The target was an ester cyclase from Bacteroidota.

Target sequence: MEANRDVVKKYHEVWSNGQVNELGKILAPDFVCHFIDGIEWKGIEGANSSITSHRKSFPDWNEEIVDMISEGDKVVTRFKSTGTQLGAFNGLDPTGKKVTIYETAIYRIANGKIAEQWGFPDALSLNNQLETKN

Starting minibinder sequence: MLSLVYFIFLLKIARRIYDKLVKKLGKKDPSDEEILEFVAENQGQPPSKKVLELIAQIKKAEQ

The predicted pose of the binder on its target:
């Protein structure tokens, strides 16, 4: 239970610092992340590519866990995500805008590593913030 | 209701990417390889299957 929370904290830290070389210690080899739109990232390579691409768009991306619930083999986080759009994102040229959203993720832990994730980003709010004229 | 909002959101992304690619290339019929490469550069994540499918539909409609 304590160990399950720690590995999830470390995963959010990789999103905030870009240290993707740590993913092998955090994610199971058969890791899968699911999103509500049916997008899936598979394996440590899938997660690496996703984090790397996202941080090209938002080099200062930061995830602050604001709630964490652990029960059985599941951990749930609600977290505050912040960043500045300095690279292309969803077809938008860099806007230089700072964004703040709240997200939720559900994690399944197996053998001390994250084996599965369900992601619930506030994608509409993120895109609206980027598209709003200053 | 949520499905419709989400579909409109994905369509907006797909339309934006397609229009950028057409403008960059000066042609309405980019190849599948050109689309895939451009999506990889412009989505801020690995190419989304649903966005790629929507771009293909937009391309077909524009022919």
């Amino acid at each position: 239970m304590e160990a399950n929370r720690d590995v999830v904290k470390k995963y959010h830290e990789v999103w905030s610092n870009g240290q993707v070389n740590e993913l092998g210690k955090i994610l199971a080899p058969d890791f899968v992340c699911h999103f509500i739109d049916g997008i899936e990232w598979k394996g440590i390579e899938g997660a690496n590519s996703s984090i790397t691409s996202h941080r090209k768009s938002f080099p200062d991306w930061n995830e602050e866990i604001v709630d964490m619930i652990s029960e059985g083999d599941k951990v749930v986080t609600r977290f505050k995500s912040t960043g500045t759009q300095l690279g292309a994102f969803n077809g938008l040229d860099p806007t230089g805008k700072k964004v703040t959203i709240y997200e939720t993720a559900i994690y399944r832990i197996a053998n001390g590593k994250i084996a599965e994730q369900w992601g619930f980003p506030d994608a509409l709010s993120l895109n609206n913030q980027l598209e709003t004229k200053n | 209701m949520l499905s419709l909002v989400y579909f409109i959101f994905l369509l907006k992304i797909a339309r934006r990417i397609y229009d950028k690619l057409v403008k960059k290339l000066g042609k309405k019929d980019p190849s599948d390889e050109e689309i895939l490469e451009f999506v990889a550069e412009n989505q801020g994540q690995p190419p989304s299957k649903k966005v790629l499918e929507l771009i293909a539909q937009i391309k077909k409609a524009e022919q």

All structures, and all verdicts on whether a mutation strengthened, weakened or maintained binding, were computed rather than measured.

The first candidate carried I13→H, K20→R and P46→S. In the starting binder, which served as the initial reference, I13 rested on the target's N90 and P46 on its S49 and S50, while K20 hydrogen-bonded to the backbone of target G91 and formed a salt bridge with D93. The mutations were predicted to destabilize the complex. The candidate could not be placed reliably on the target, so no contacts explained the loss.

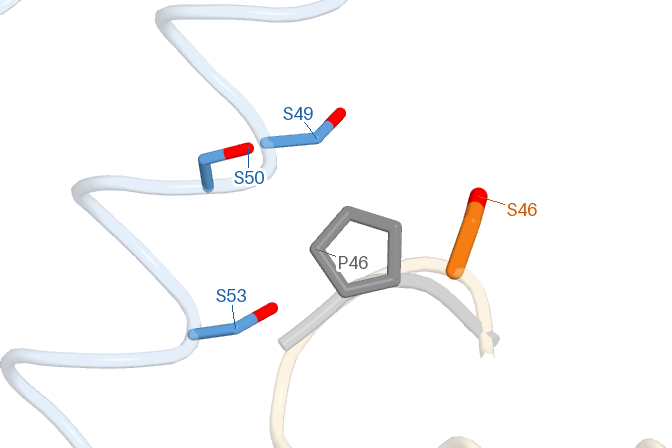
P46→S laid onto the reference pose near target S49, S50 and S53, with the old side chain gray, the new one orange and target residues blue. Only one of the repeated predictions is pictured each time, with dashes for its possible hydrogen bonds; a bond that most other predictions lack is treated as absent in the text.

The second candidate combined E41→D, Q43→R and P46→V. Binder E41 had grazed the target's A88, Q43 had shared a backbone hydrogen bond with its N90, and P46 had lain against its S49 and S50. The modelled interaction got weaker, and the binding pose was uncertain. Removing proline can loosen a loop, but its effect could not be separated from the two changes in helix 2.

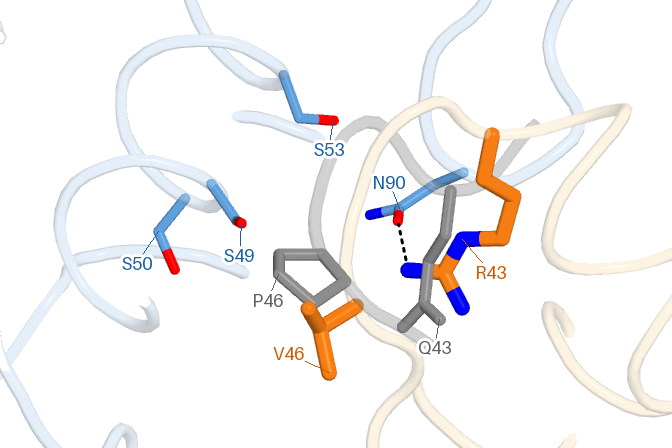
Q43→R and P46→V with target S49, S50, S53 and N90.

Next came I13→K, K20→N and N42→W. All three original residues faced the target loop running from N90 to D93, with binder N42 making backbone hydrogen bonds to N90 and G91. This candidate was expected to be a weaker binder. No dependable pose emerged, though asparagine could not have kept the salt bridge to target D93, and tryptophan may have crowded the loop.

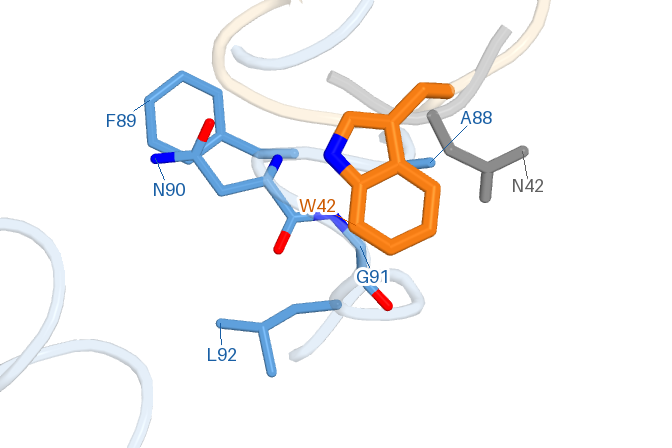
N42→W laid onto the reference pose beside target residues A88 to L92.

The fourth candidate introduced Y6→E, Q45→K and P46→N. Binder Y6 had leaned on and hydrogen-bonded to target D37. In the binder's loop, Q45 had only brushed the target's S53 and N90, while P46 touched its S49 and S50. The combination was predicted to stabilize the complex and became the reference.

The binder shifted its pose. K45 now lay against target W15 and H54, hydrogen-bonded through its backbone to W41 and H54, and formed salt bridges with E63 and E103. N46 met target F35 and P121, and P47 gained a backbone bond with target I39. E6 had no steady partner, and some contacts with target G91 were lost. Lysine plausibly suited this site because its long hydrocarbon stem could pass aromatic rings and deliver a positive charge to the glutamates, although this candidate did not isolate its contribution.

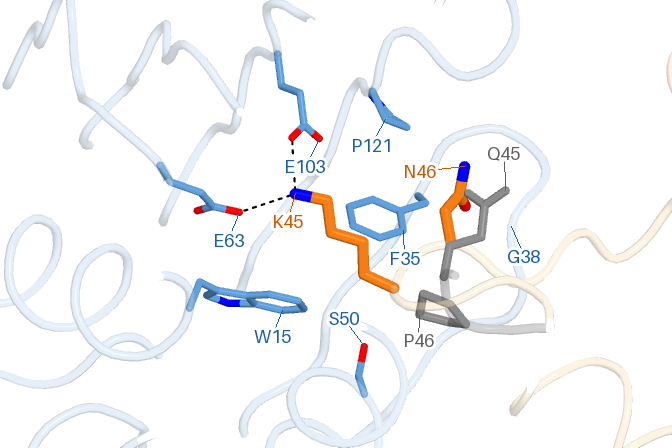
Q45→K and P46→N, with the old binder laid onto the new pose, among target W15, F35, E63, E103 and P121.

F9→N, K12→R and R16→L were then tried in helix 1. F9 had covered the target's A123, L124 and N127, and both K12 and R16 had paired with its E131. R16 had also touched target G91 and L92 and hydrogen-bonded to N127 and the N90 backbone. The set was computed to be unfavorable, with no trustworthy pose. One possible cause was that leucine offered neither arginine's charge nor its side-chain hydrogen bonds.

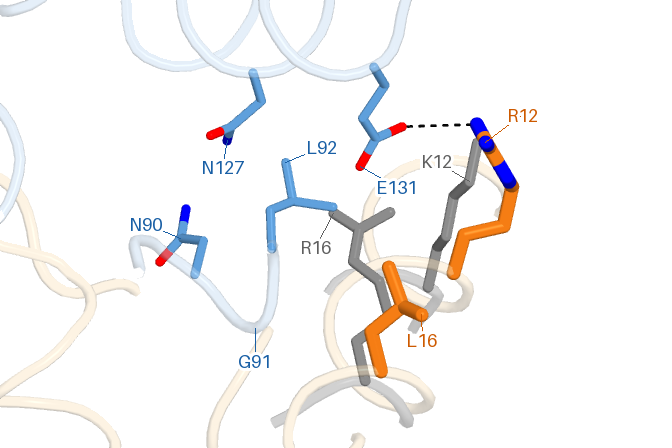
R16→L and K12→R with target N90, G91, L92, N127 and E131.

The sixth candidate had a single mutation, L52→G, at a helix 3 residue that rested on target I39. It was predicted to be damaging. G52 made no lasting contact, and the nearby binder loop adjusted: P47 lost its backbone bond with target I39 and replaced N46 against F35, while K45 lost its bond to target W41 and gained contact with W61. Glycine probably removed hydrophobic support and made the helix more flexible.

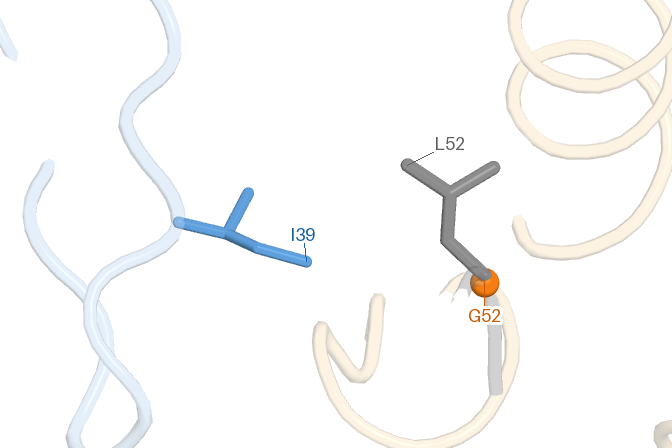
L52→G beside target I39.

Another candidate joined F9→W, I13→T and L52→N. These hydrophobic binder residues had touched, respectively, the target helix bearing A123, L124 and N127, the target's N90, and its I39. The modelled interaction became much weaker, and the pose was unresolved. Two nonpolar contacts had turned polar while a third grew bulkier, and any of these could have contributed.

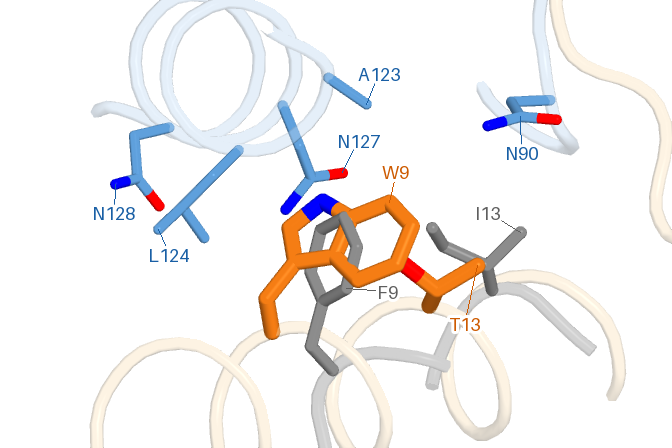
F9→W and I13→T with target N90, A123, L124, N127 and N128.

The eighth candidate carried I13→V, E41→K and L52→M. In the reference, I13 touched target N90, the E41 backbone hydrogen-bonded to target S53, and L52 touched target I39. A far weaker binder was expected. Without a credible pose, the charge reversal could not be distinguished from the two changes in hydrophobic shape as a cause.

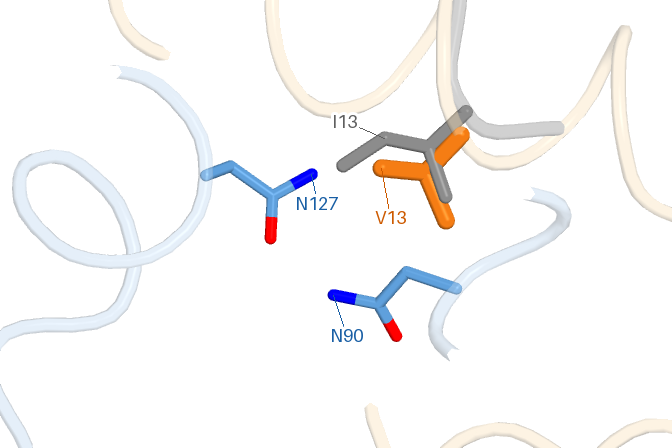
I13→V with target N90 and N127.

F9→T, S31→T and E41→Y followed. F9 had spanned target A123, L124 and N127, the loop residue S31 had no steady contact, and E41 had reached target S53 through its backbone. These mutations were predicted to be highly advantageous, and all three entered the reference.

T9 kept contact with target L124, binder I13 now also reached N127, and Y41 lay against target K56. T31 still had no stable partner. A smaller residue at position 9 may have let helix 1 settle more comfortably, and the tyrosine ring may have offered a good surface for the stem of the target's lysine. Neither could be credited alone.

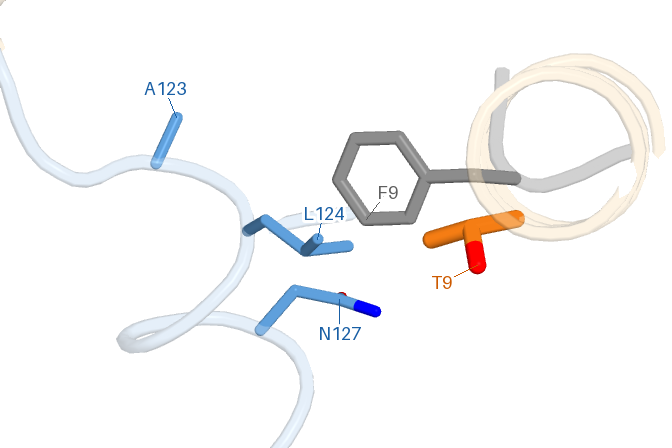
F9→T with target A123, L124 and N127.

The tenth candidate contained R16→K, K49→G and L52→N. R16 had linked the target's N90 to L92 stretch with its E131. K49 had shared a backbone bond with target D37 and lain along D37, G38 and I39, the last of which L52 also touched. The set was predicted to destabilize the complex severely, and no pose could be assigned with confidence. Lysine kept the charge at position 16 but not arginine's hydrogen-bonding geometry, and the other mutations may have unsettled helix 3.

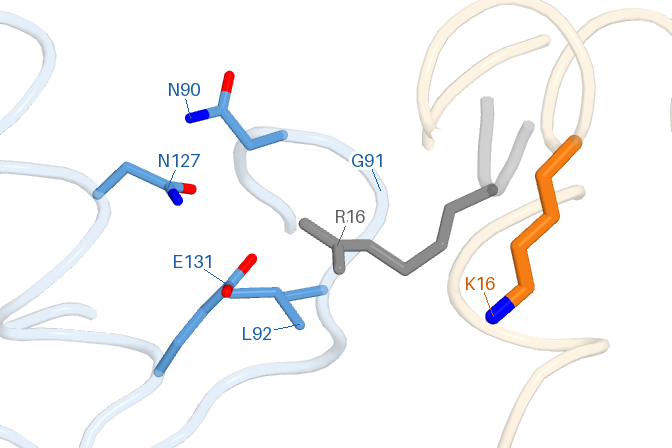
R16→K laid onto the reference pose near target N90, G91, L92 and E131.

R16→E, Q43→L and P47→D were tested together. R16 had formed a salt bridge with target E131, Q43 had hydrogen-bonded to target N90, and P47 had held target I39 through packing and a backbone bond. The result was computed to be strongly unfavorable. The pose remained uncertain, but the new acidic side chains might have been repelled by the target's E131 and D37.

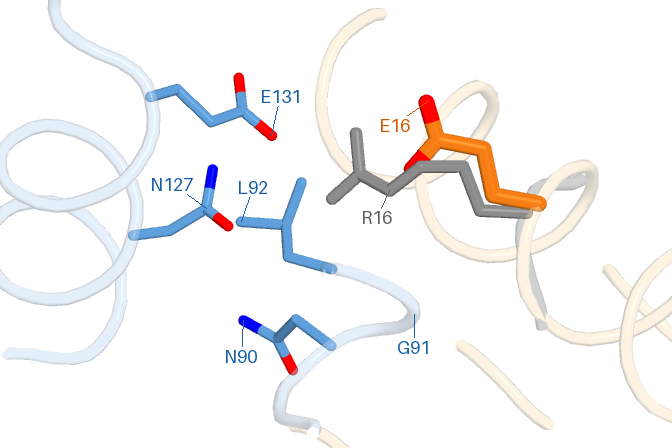
R16→E laid onto the reference pose near target N90, G91, L92 and E131.

The twelfth candidate brought E6→R, K20→Q and K45→L. By this point E6 touched target L124, K20 paired with target D93, and K45 reached past the target's W15, F35 and H54 to E63 and E103. The modelled interaction weakened greatly, leaving no reliable pose. Neither glutamine nor leucine could form the salt bridges of the lysines they replaced, a likely part of the explanation.

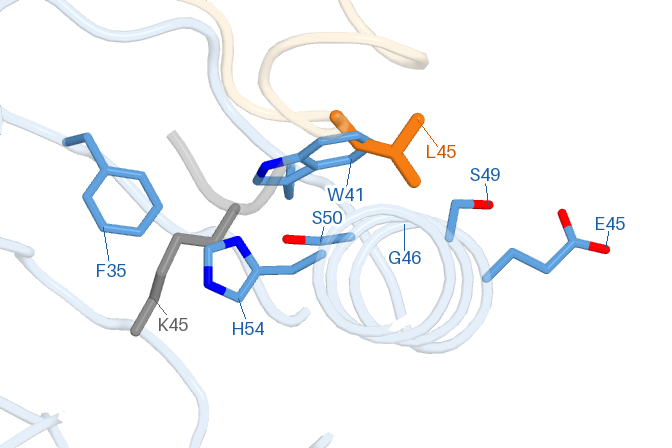
K45→L laid onto the reference pose near target F35, W41, S50 and H54.

I8→L altered a helix 1 residue with no steady target contact. The mutation was predicted to be tolerated, with essentially no change, and the reference kept I8. Leucine found no partner either, as was reasonable for a conservative swap away from the interface.

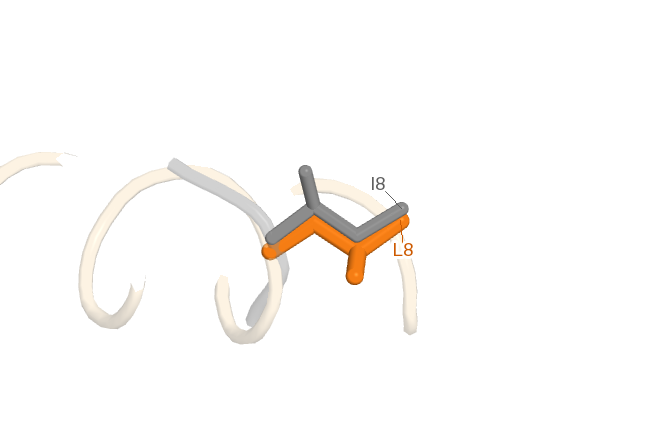
I8→L, with no target residue close enough to be drawn.

The next candidate replaced three lysines through K20→S, K45→N and K50→R. K20 had paired with target D93, K45 with target E63 and E103, and K50 with target D37. It was expected to be a much weaker binder. In a shifted pose, S20 only grazed target G91, N45 hydrogen-bonded to target S49, and R50 touched target D37 without a salt bridge. Binder Y41 also moved from the target's K56 to its A88. Losing the charge pairs probably outweighed the new contacts.

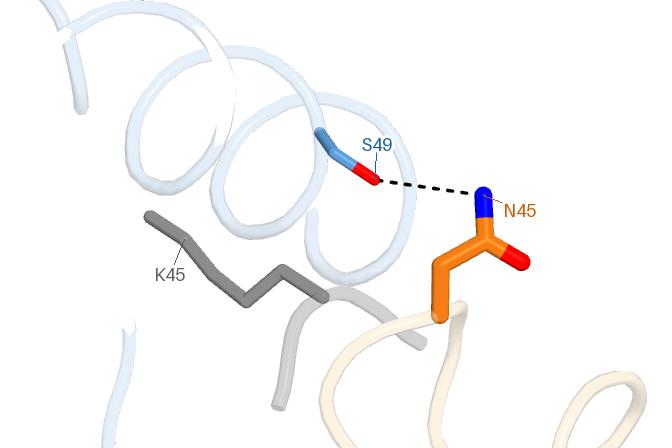
K45→N near target S49, with the old binder laid onto the new pose.

R16→H, K45→T and K50→S made up the fifteenth candidate. The original side chains had engaged the target's E131, its E63 and E103, and its D37, respectively. The mutations were predicted to be very damaging. No convincing pose was found, but removing so much positive charge plausibly spoiled the match to these acidic residues.

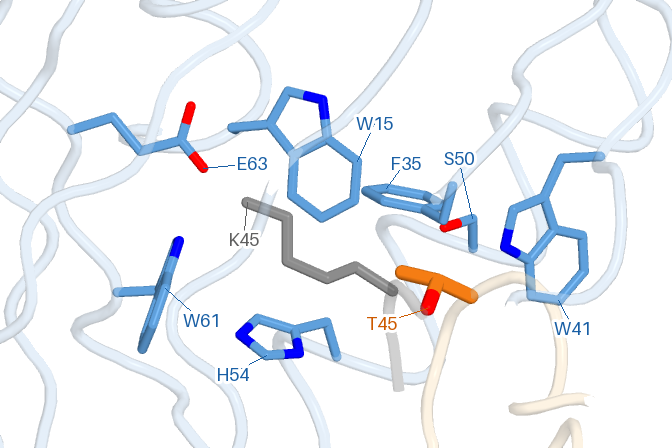
K45→T laid onto the reference pose near target W15, F35, H54 and E63.

Then came R16→N, Y41→K and K50→E. R16 had bridged the target's N90 backbone and E131, Y41 had rested on target K56, and K50 had paired with target D37. This combination was computed to be highly unfavorable, and its placement was unclear. Repulsion was a possible reason, since the reference pose would have put lysine near target K56 and glutamate near target D37.

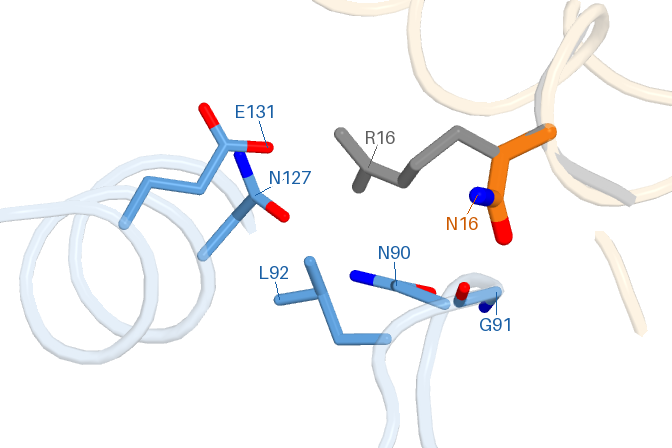
R16→N laid onto the reference pose near target N90, G91, L92 and E131.

The seventeenth candidate carried N42→E, K50→L and L52→V. N42 had hydrogen-bonded to the backbone of target N90 and G91, K50 had paired with target D37, and L52 had touched target I39. The modelled interaction stayed about the same, so the reference was retained. E42 preserved the hydrogen bonds and also reached the N90 backbone with its side chain, L50 had no steady contact, and V52 just brushed I39. Either the K50 salt bridge mattered little or another change offset its loss.

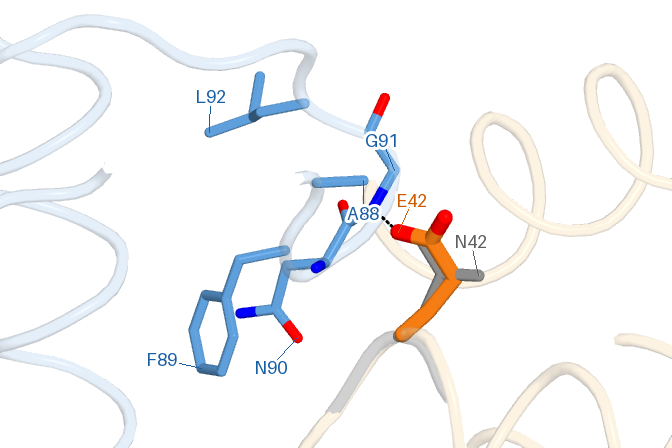
N42→E beside target residues A88 to L92.

A40→K changed a helix 2 alanine whose backbone hydrogen-bonded to target S53. It was predicted to stabilize the complex and was adopted into the reference. K40 kept that bond and extended its side chain over target I39 and W41, while binder K50 gained a backbone bond to target D37. With only one mutation, the gain could be assigned to this position. No new salt bridge appeared, suggesting that lysine helped mainly by covering nonpolar surface that alanine could not reach.

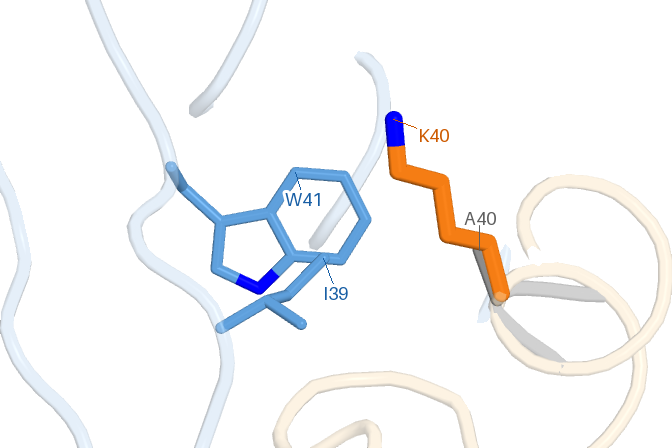
A40→K with target I39 and W41.

A further candidate combined Y41→F, K45→T and K49→R. Y41 had lain against target K56, K45 had occupied the aromatic site by target E63 and E103, and K49 had contacted target D37 and G38. The modelled interaction got far weaker. T45 still touched the target's W15 and H54 but lacked the salt bridges and backbone bonds. F41 merely skimmed target S53, while R49 kept the backbone bond to D37 and hydrogen-bonded to the G38 backbone. The short, uncharged threonine was the likeliest cause, though it was not tested alone.

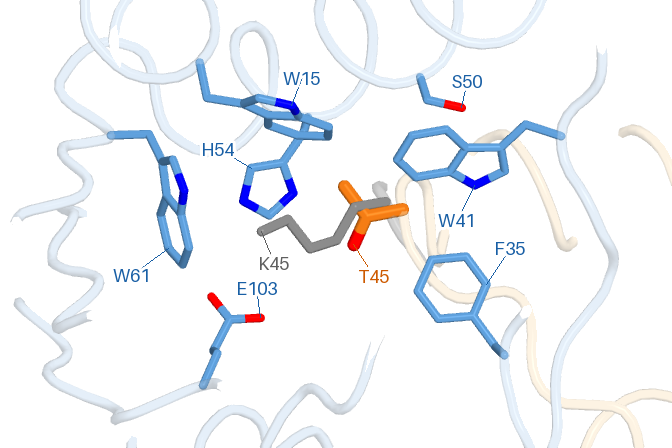
K45→T with target W15, F35, W41, H54 and E103.

The best design overall was the A40→K candidate, which also carried Y6→E, F9→T, S31→T, E41→Y, Q45→K and P46→N. It was expected to be a far stronger binder than the starting design, and its interface was predicted with confidence.

Final sequence: MLSLVEFITLLKIARRIYDKLVKKLGKKDPTDEEILEFVKYNQGKNPSKKVLELIAQIKKAEQ

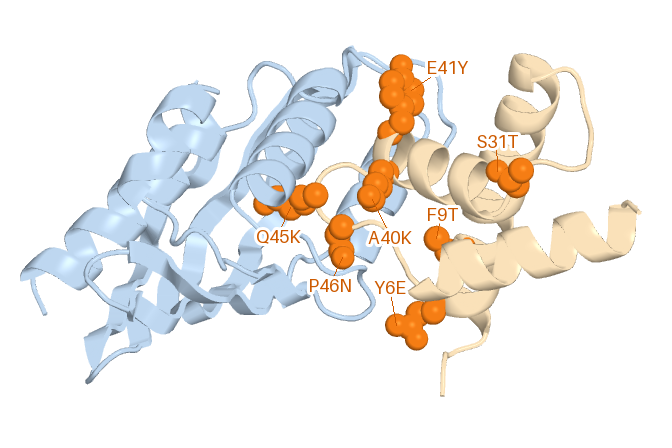
The whole final complex, with the target pale blue, the binder pale orange and the side chains that differ from the start as orange spheres.

The predictions favored a binder that met this target's acidic residues with long, positively charged side chains: K45 reaching past aromatic rings to target E63 and E103, R16 joining the target's N90 backbone to E131, and K20 pairing with target D93. Every candidate that replaced one of these fared worse, although always alongside other mutations. The charge at binder position 50 appeared more negotiable.

Around those positions, the predictions favored a long side chain at binder position 40 over target I39 and W41 and, as a combination, threonine at 9 against target L124 with tyrosine at 41 against target K56. They also supported keeping isoleucine at 13, a hydrophobic residue such as leucine or valine at 52, and the backbone bonds from binder positions 42, 47 and 49 to target N90, I39 and D37. They argued against glycine at 52, short or uncharged replacements for K45, and combinations that set like charges opposite one another.